Target: UPF0738 protein GTNG_0708 from Geobacillus thermodenitrificans.

Target sequence: MSNKVTVERAERKDGRLWLYADNVPVPLVHVTPKRHMLVDSDALAFVYILETDDRFLYVIIPKQWWPELKAAFAEGEPIWLESEGMALELEQFGEELAYLLENIRDNANYGETFEQAVQEVFFAE

Starting minibinder sequence: RRRNRAPRLIFVELYDDDGRKLVDVDLFRSGDKYIAFVHSDDVSDETIREGLRKYGPDDNIKIIRDRDELRAKLRRIRAQ

Computed backbone of the complex, before any changes:
């Protein structure tokens, strides 16, 4: 059983960014958002941490959805995960994303490809 | 002049000699140091360390199996 929950679609609607995934292994009512984000630089993805009764789950947001993240981030919109008709706010997402974006320039752990991808989407000038 | 050292996440799959997946390991890398989170009790530390040797020497890899211990370490890393 994979601990990765990959976002398959993203949509801004009604003042929120909705992230959709079809491989969440438990109902979202049993899931706690952990208010913590990390980077999987090899996958060019942001990762939001969830917790169930017995494990962490990792919401994987690959680069194809970053334009939607940028738009929601610019407007301060909350981010919600939807699965099987249930919904869960990914609390503190904006603060965590801001922290990671400030990280990019000074963090040797991420590598040039990831830094360039972030620059292209979030900091185009 | 604090530099941000937030770890990167690496998802690792370990396999036996027959090509069967033994266990998933979530690696949290900062520089040369790794925290290896393992959620299975069925695979020994020795086997985990053998599978992770390509990432560095054993002294640079801390194995954690306890979710509360990992949570505390992630919180400490994120502390402002």
């Amino acid at each position: 059983m994979s601990n990765k929950v990959t976002v398959e679609r993203a949509e801004r609607k009604d003042g929120r960014l909705w992230l959709y995934a079809d491989n969440v292994p438990v109902p979202l009512v049993h899931v706690t958002p952990k208010r913590h984000m990390l980077v999987d630089s090899d996958a060019l993805a942001f990762v939001y941490i969830l917790e169930t009764d017995d494990r962490f789950l990792y919401v994987i947001i690959p680069k194809q959805w970053w334009p939607e993240l940028k738009a929601a981030f610019a407007e301060g919109e909350p981010i919600w995960l939807e699965s099987e008709g249930m919904a869960l706010e990914l609390e503190q997402f904006g603060e965590e994303l801001a922290y990671l974006l400030e990280n990019i320039r000074d963090n040797a752990n991420y590598g040039e490809t990831f830094e360039q991808a972030v620059q292209e989407v979030f900091f185009a000038e | 002049r604090r530099r941000n050292r937030a770890p990167r996440l690496i998802f690792v799959e370990l396999y036996d000699d027959d090509g069967r997946k033994l266990v998933d390991v979530d690696l949290f890398r900062s520089g040369d140091k790794y925290i290896a989170f393992v959620h299975s009790d069925d695979v020994s530390d020795e086997t985990i360390r053998e599978g992770l040797r390509k990432y560095g020497p054993d002294d640079n890899i801390k194995i954690i199996r306890d979710r509360d211990e990992l949570r505390a370490k992630l919180r400490r890393i994120r502390a402002q």

All structures and outcomes described here are computed predictions, and none has been measured in an experiment.

## Design 1: R3->P and R8->N

With R3->P and R8->N, the binder comes out ahead of the starting design in the prediction. On its first strand, R8 forms a salt bridge with target D42 and hydrogen bonds with target S41 and the N109 backbone. The shorter N8 gives up the bridge and the N109 bond, but bonds to both the side chain and backbone of S41. In the binder's N-terminal loop, P3 only grazes target N103. Neither mutation is tested alone, and both carry forward in the best design so far.

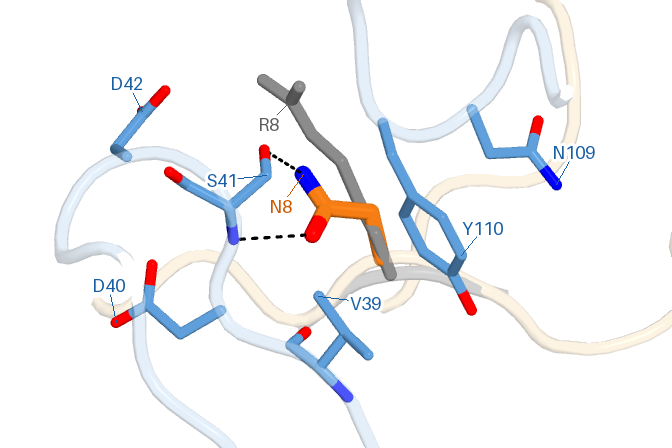
Binder R8->N, with the old side chain in gray, the new one in orange and target residues, including S41, D42 and N109, in blue. Dashes in these pictures mark polar contacts in a single prediction; some don't hold up in repeat predictions, and the text doesn't count them.

## Design 2: A6->R, L9->R and F11->L

The combination of A6->R, L9->R and F11->L ranks far lower than the best design so far and is dropped. Beforehand, binder L9 pairs its backbone with target V39 and rests against target V47 and Y58, while binder F11 lies against target K4, D40, Y58 and I60. The backbone of binder A6 bonds to target N109 and Y110. The mutant cannot be placed reliably, so its contacts are unknown. A charge on this largely hydrophobic patch is a plausible cause, though any of the mutations could contribute.

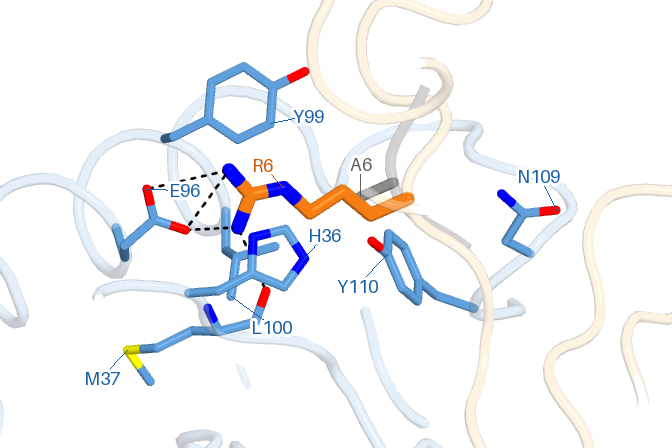
Binder A6->R, shown with target residues including Y99, N109 and Y110.

## Design 3: N8->Y and L9->W

Together, N8->Y and L9->W are predicted to destabilize the complex greatly, and neither is kept. Again the prediction settles on no dependable arrangement. The original residues sit where the binder's first strand bonds to target V39 and S41, and bulky aromatic rings may leave too little room for that close approach.

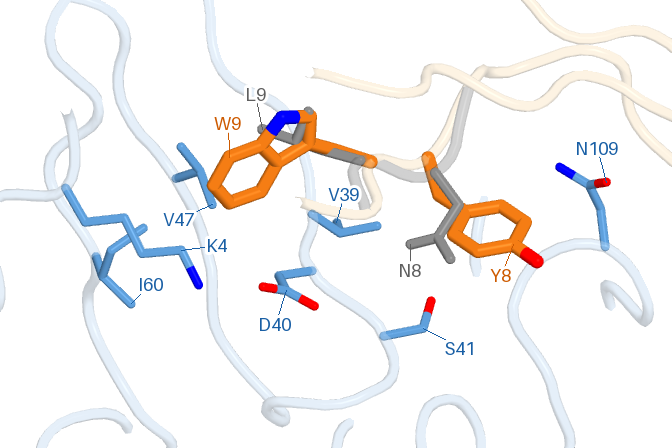
Binder N8->Y and L9->W, with target V39, S41 and V47 among the residues drawn.

## Design 4: F11->R, D24->M and R75->N

The design carrying F11->R, D24->M and R75->N comes out far behind in the prediction and is set aside. Binder R11 loses the phenylalanine's contacts with target D40, Y58 and I60, and only brushes the target's N-terminus. Binder M24, on the second strand, remains marginal, and N75, on the second helix, gains a hydrogen bond to target H36. Losing an aromatic ring from a hydrophobic surface seems the likeliest cost, but that mutation is not isolated.

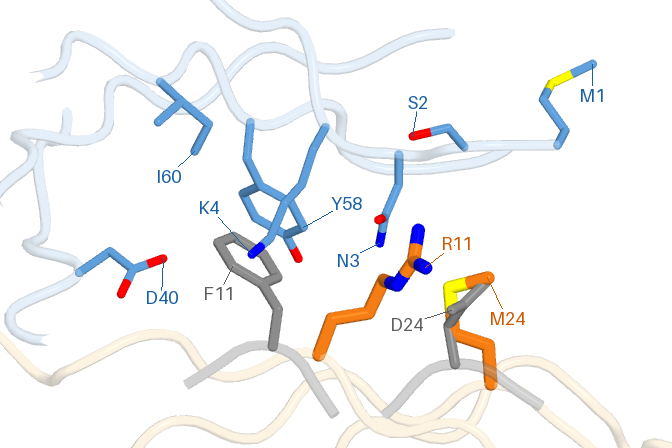
Binder F11->R and D24->M, shown with target residues including M1, K4, Y58 and I60.

## Design 5: R29->H

R29->H ranks lower, so arginine stays. From the binder's second strand, R29 donates a hydrogen bond to the backbone of target N109, whereas H29 hardly reaches that residue. Histidine is probably too short to stand in for the long, flexible donor.

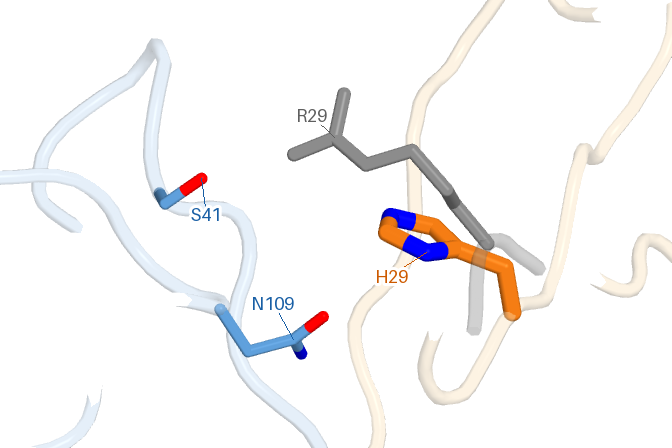
Binder R29->H with target S41 and N109.

## Design 6: N8->K

N8->K leaves the ranking about the same and is not adopted. Binder K8 exchanges the hydrogen bonds to target S41 for a salt bridge with target D42, and still lies against target N109 and Y110. The two polar arrangements appear to be of similar worth.

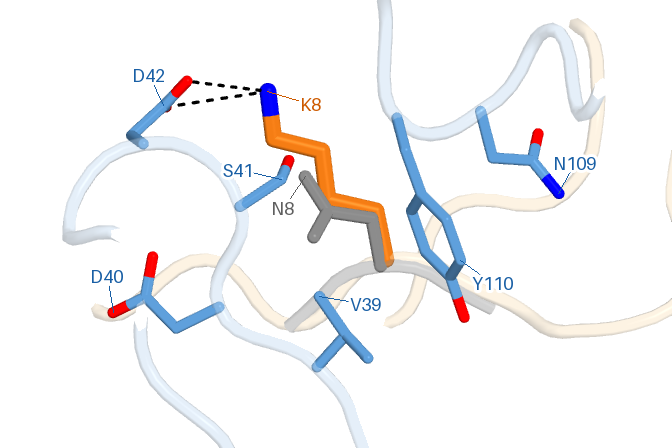
Binder N8->K among target residues including S41, D42, N109 and Y110.

## Design 7: S30->T

S30->T comes out level with the best design so far, which keeps its serine. On the binder's second strand, S30 has only a glancing contact with target N109, and T30 has no lasting contact. Hydrogen bonds from binder N4 to target N107 and from binder A6 to target N109 also disappear, which suggests that these loop contacts are easily replaced.

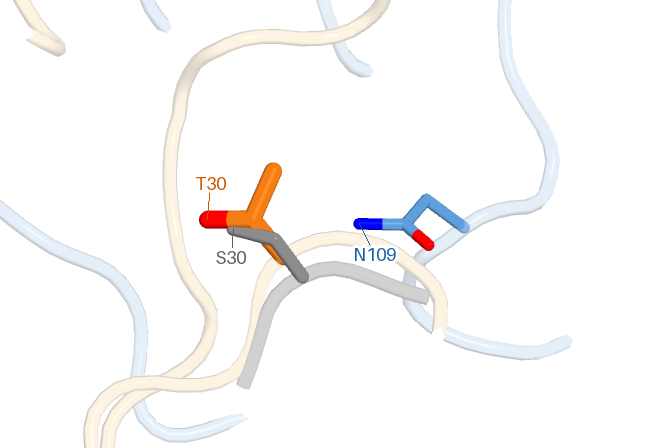
Binder S30->T with target N109.

## Design 8: R5->W, N8->M and R67->M

Combining R5->W, N8->M and R67->M is predicted to destabilize the complex, and the set is dropped. On the binder's second helix, M67 still lies along target E51, D54, R55 and F56, but lacks arginine's salt bridge to E51 and its hydrogen bonds to the target backbone at T52 and D53. Binder M8 touches target S41 without bonding to it, while the backbone of binder W5 gains bonds to target N103 and N107. The lost polar contacts may explain the result, although the binder also shifts on the target.

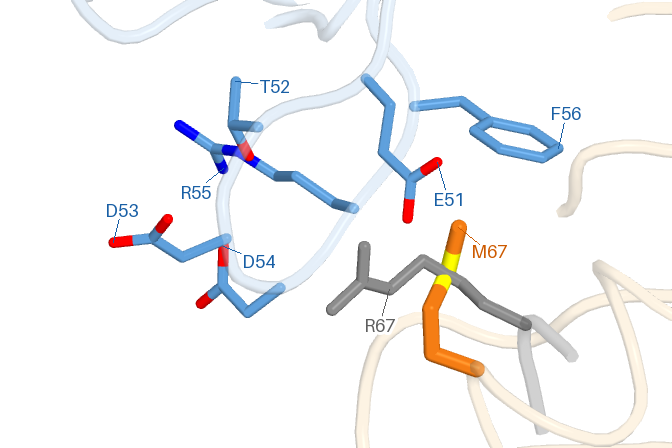
Binder R67->M with the target stretch from E51 to F56.

## Design 9: N4->R, N8->Q and K62->R

With N4->R, N8->Q and K62->R, the design falls behind in the prediction, and none of them carries forward. Binder Q8 keeps a hydrogen bond to the target S41 side chain, but its bond to the target backbone moves from S41 to N109. Binder R4 bonds through its backbone to target Y99 and N103, losing the link to N107. Binder position 62 makes no steady contact either way. Binder L9 also loses its contact with target V47, so the first strand may sit less well.

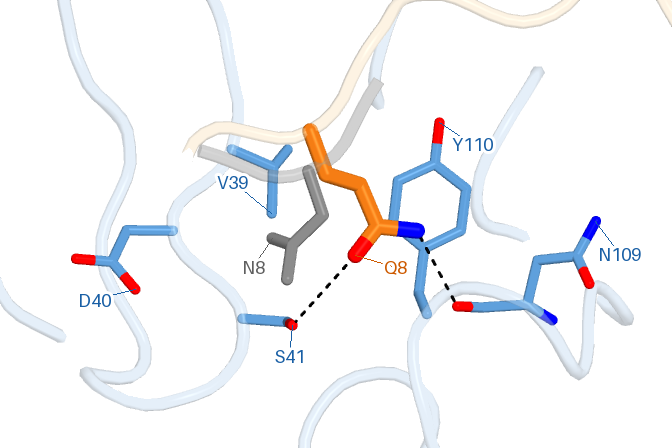
Binder N8->Q, with target S41, N109 and Y110 among the residues drawn.

## Design 10: R29->Y

R29->Y ranks far lower and is discarded. Binder Y29 loses the hydrogen bond to the target N109 backbone and finds no stable contact in its place. Binder N8 also loses its bond to the target S41 backbone. Both histidine and tyrosine fall behind as single mutations, which suggests that this position depends on arginine's reach, its charge or both.

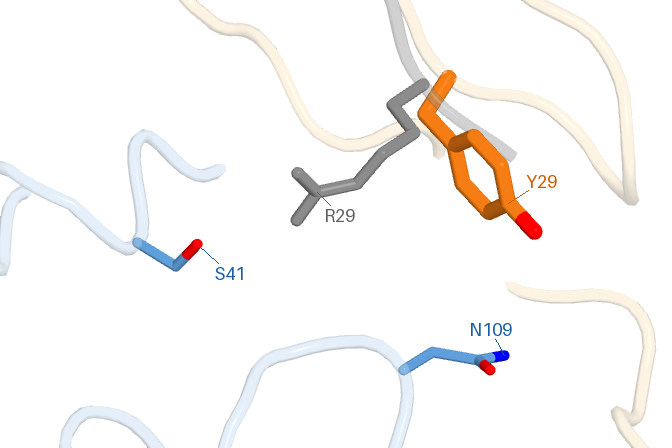
Binder R29->Y with target S41 and N109.

## Design 11: R67->K

The prediction is essentially unchanged by R67->K, and arginine is retained. Binder K67 preserves the salt bridge with target E51, the hydrogen bond to the target D53 backbone and the fit against target D54, R55 and F56. Either long, positive side chain seems to suit this acidic stretch.

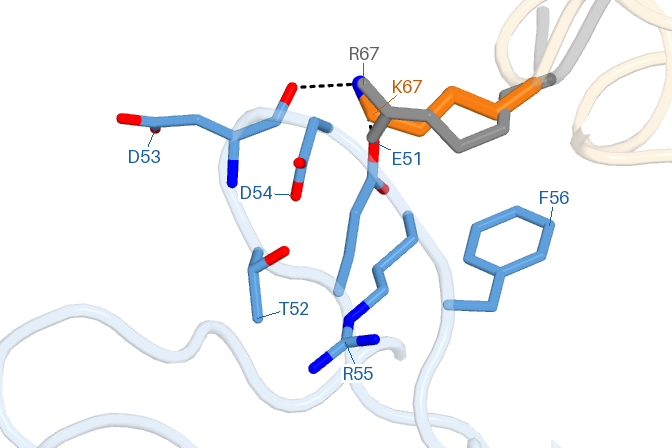
Binder R67->K with target residues E51 through F56.

## Design 12: R5->P, N8->M and K33->R

The set R5->P, N8->M and K33->R comes out behind in the prediction and is not kept. Binder P5 settles against target N109 and Y110, where R5 only skimmed target Y99, and binder position 33 stays out of steady contact. Binder M8 again loses the hydrogen bonds to target S41. Both designs containing M8 rank lower, consistent with a preference for a polar residue here, though both also alter position 5.

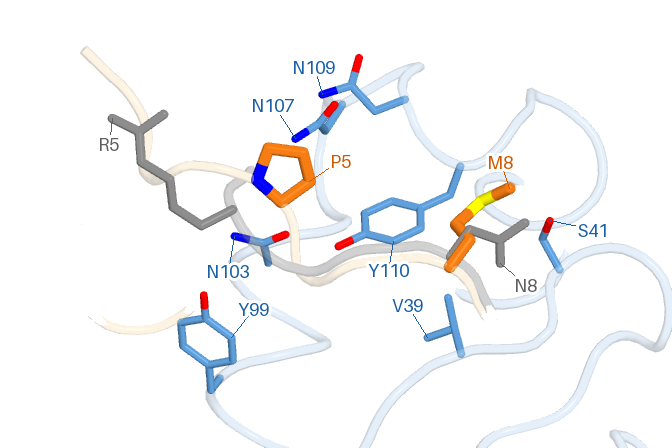
Binder N8->M and R5->P, shown with target residues including V39, S41, N109 and Y110.

## Design 13: P7->N, F37->H and R71->M

Together, P7->N, F37->H and R71->M are predicted to stabilize the complex, and all three enter the best design so far. Binder P7 rests on target L38 and has no backbone NH to donate. N7 makes a backbone hydrogen bond with target V39, bonds to target N103 and Y110, and touches target L100.

On the binder's second helix, R71 forms a salt bridge with target E51 but sits near the positive target K34. M71 removes that like-charge pairing and fits against target K34, H36, I49 and F56, a surface with room for a flexible nonpolar chain. Binder H37, on the third strand, keeps the contact with target F56. The gain cannot be assigned to one mutation.

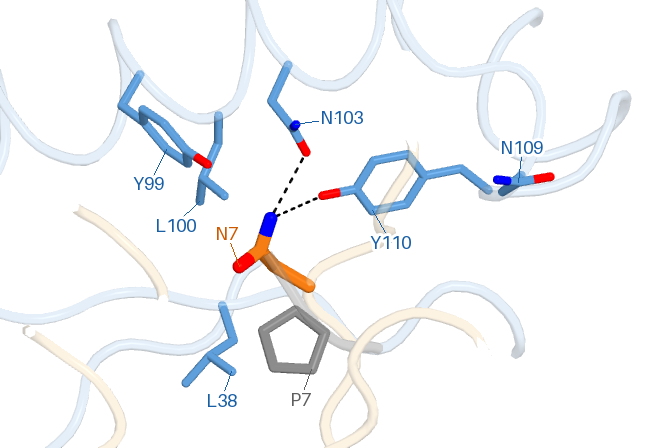
Binder P7->N among target residues including L38, L100, N103 and Y110.

## Design 14: R67->D and R75->W

The pair R67->D and R75->W ranks lower than the best design so far, now design 13, and is dropped. Binder D67 puts a negative charge beside target E51 in place of a salt bridge, and loses the bonds to the target backbone at D53 and D54. Binder W75 leans on target R35, giving up a bond to the target K34 backbone along with the like charge near that lysine. Repulsion at position 67 is a reasonable inference, given that lysine is tolerated there.

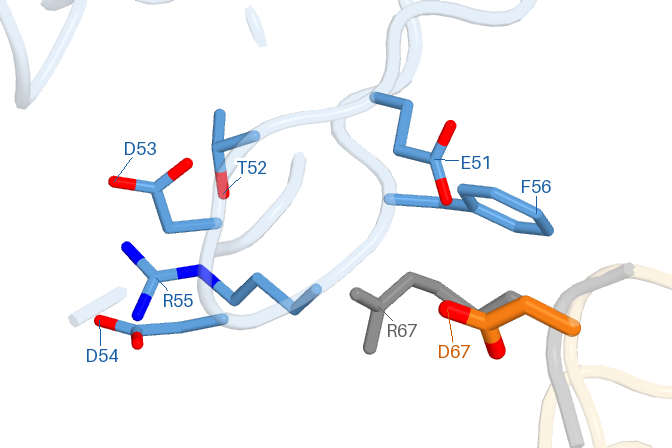
Binder R67->D with the target segment from E51 to F56.

## Design 15: N7->L

N7->L ranks about level, and asparagine stays. Binder L7 loses the hydrogen bonds to target V39, N103 and Y110 and makes only light contact with target L38 and V39. The contacts do not readily explain why this costs so little, although new backbone bonds from binder N4 to target Y99 and N103 may compensate. The asparagine side chain thus appears unnecessary for the gain in design 13.

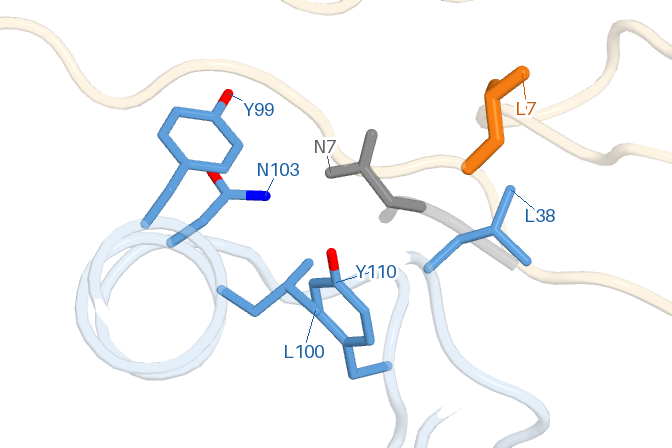
Binder N7->L, shown with target residues including L38, L100, N103 and Y110.

## Design 16: L9->I

L9->I comes out slightly ahead in the prediction and is kept. Binder I9 retains the backbone pairing with target V39 and the contact with target Y58, and adds contacts with target L38 and V47. The beta-branched isoleucine favors strand geometry and may fill this hydrophobic patch a little better. The binder's N-terminal loop also rearranges, so the small gain may not be purely local.

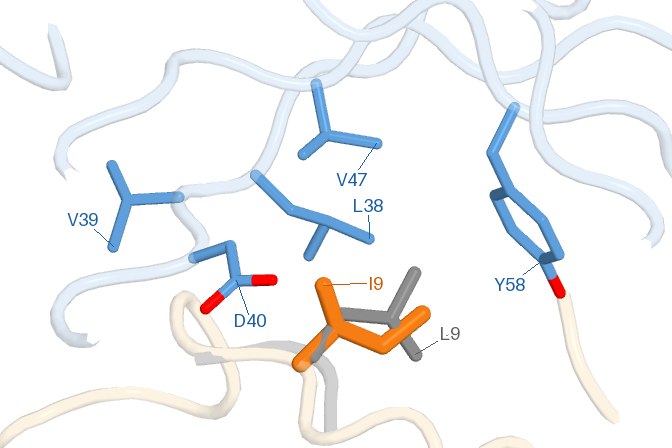
Binder L9->I with target L38, V39, D40, V47 and Y58.

## The final design

Design 16 is the best overall. It carries R3->P, P7->N, R8->N, L9->I, F37->H and R71->M, ranks far higher than the starting design, and has a confidently predicted interface.

Final sequence: RRPNRANNIIFVELYDDDGRKLVDVDLFRSGDKYIAHVHSDDVSDETIREGLRKYGPDDNIKIIRDRDELMAKLRRIRAQ

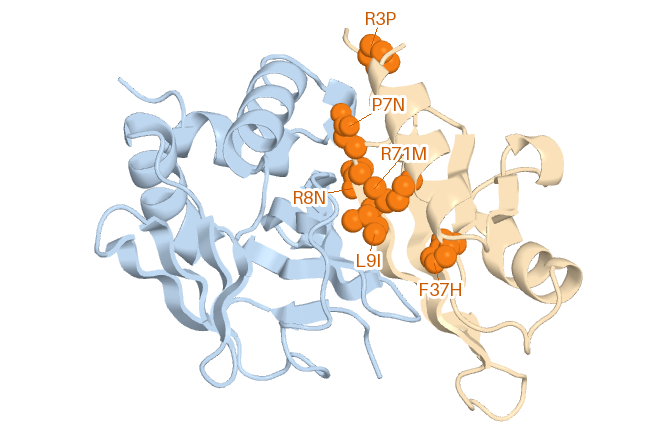
The whole final complex, with the target in pale blue, the binder in pale orange and the side chains that differ from the start as orange spheres.

## What the predictions favor for this target

The predictions favor a binder strand that pairs with target V39 and covers the hydrophobic surface of target L38, V47, Y58 and I60. At binder position 9, isoleucine slightly outranks leucine, and the leading designs all keep F11. Designs with arginine or tryptophan at 9, or arginine or leucine at 11, fall far behind, though always alongside other mutations.

Beside that patch, the favored contacts are polar. Binder position 8 does about equally well with asparagine bonding to target S41 or lysine reaching target D42, while methionine, glutamine and tyrosine appear only in lower-ranked combinations. Single mutations give the clearest support to binder R29, which reaches the target N109 backbone. Histidine and especially tyrosine are disfavored there.

On the binder's second helix, the predictions favor arginine or lysine at 67, facing target E51, and combinations with methionine or aspartate there rank lower. Binder M71 against target I49 and F56 belongs to a favored combination. Binder D26, F28, L70 and R78 also contact the target, but are never varied. Hydrogen bonds in the binder's N-terminal loop come and go in higher- and lower-ranked designs alike, so the predictions give no reason to pursue them at the expense of the hydrophobic strand, R29 or the positive charge at 67.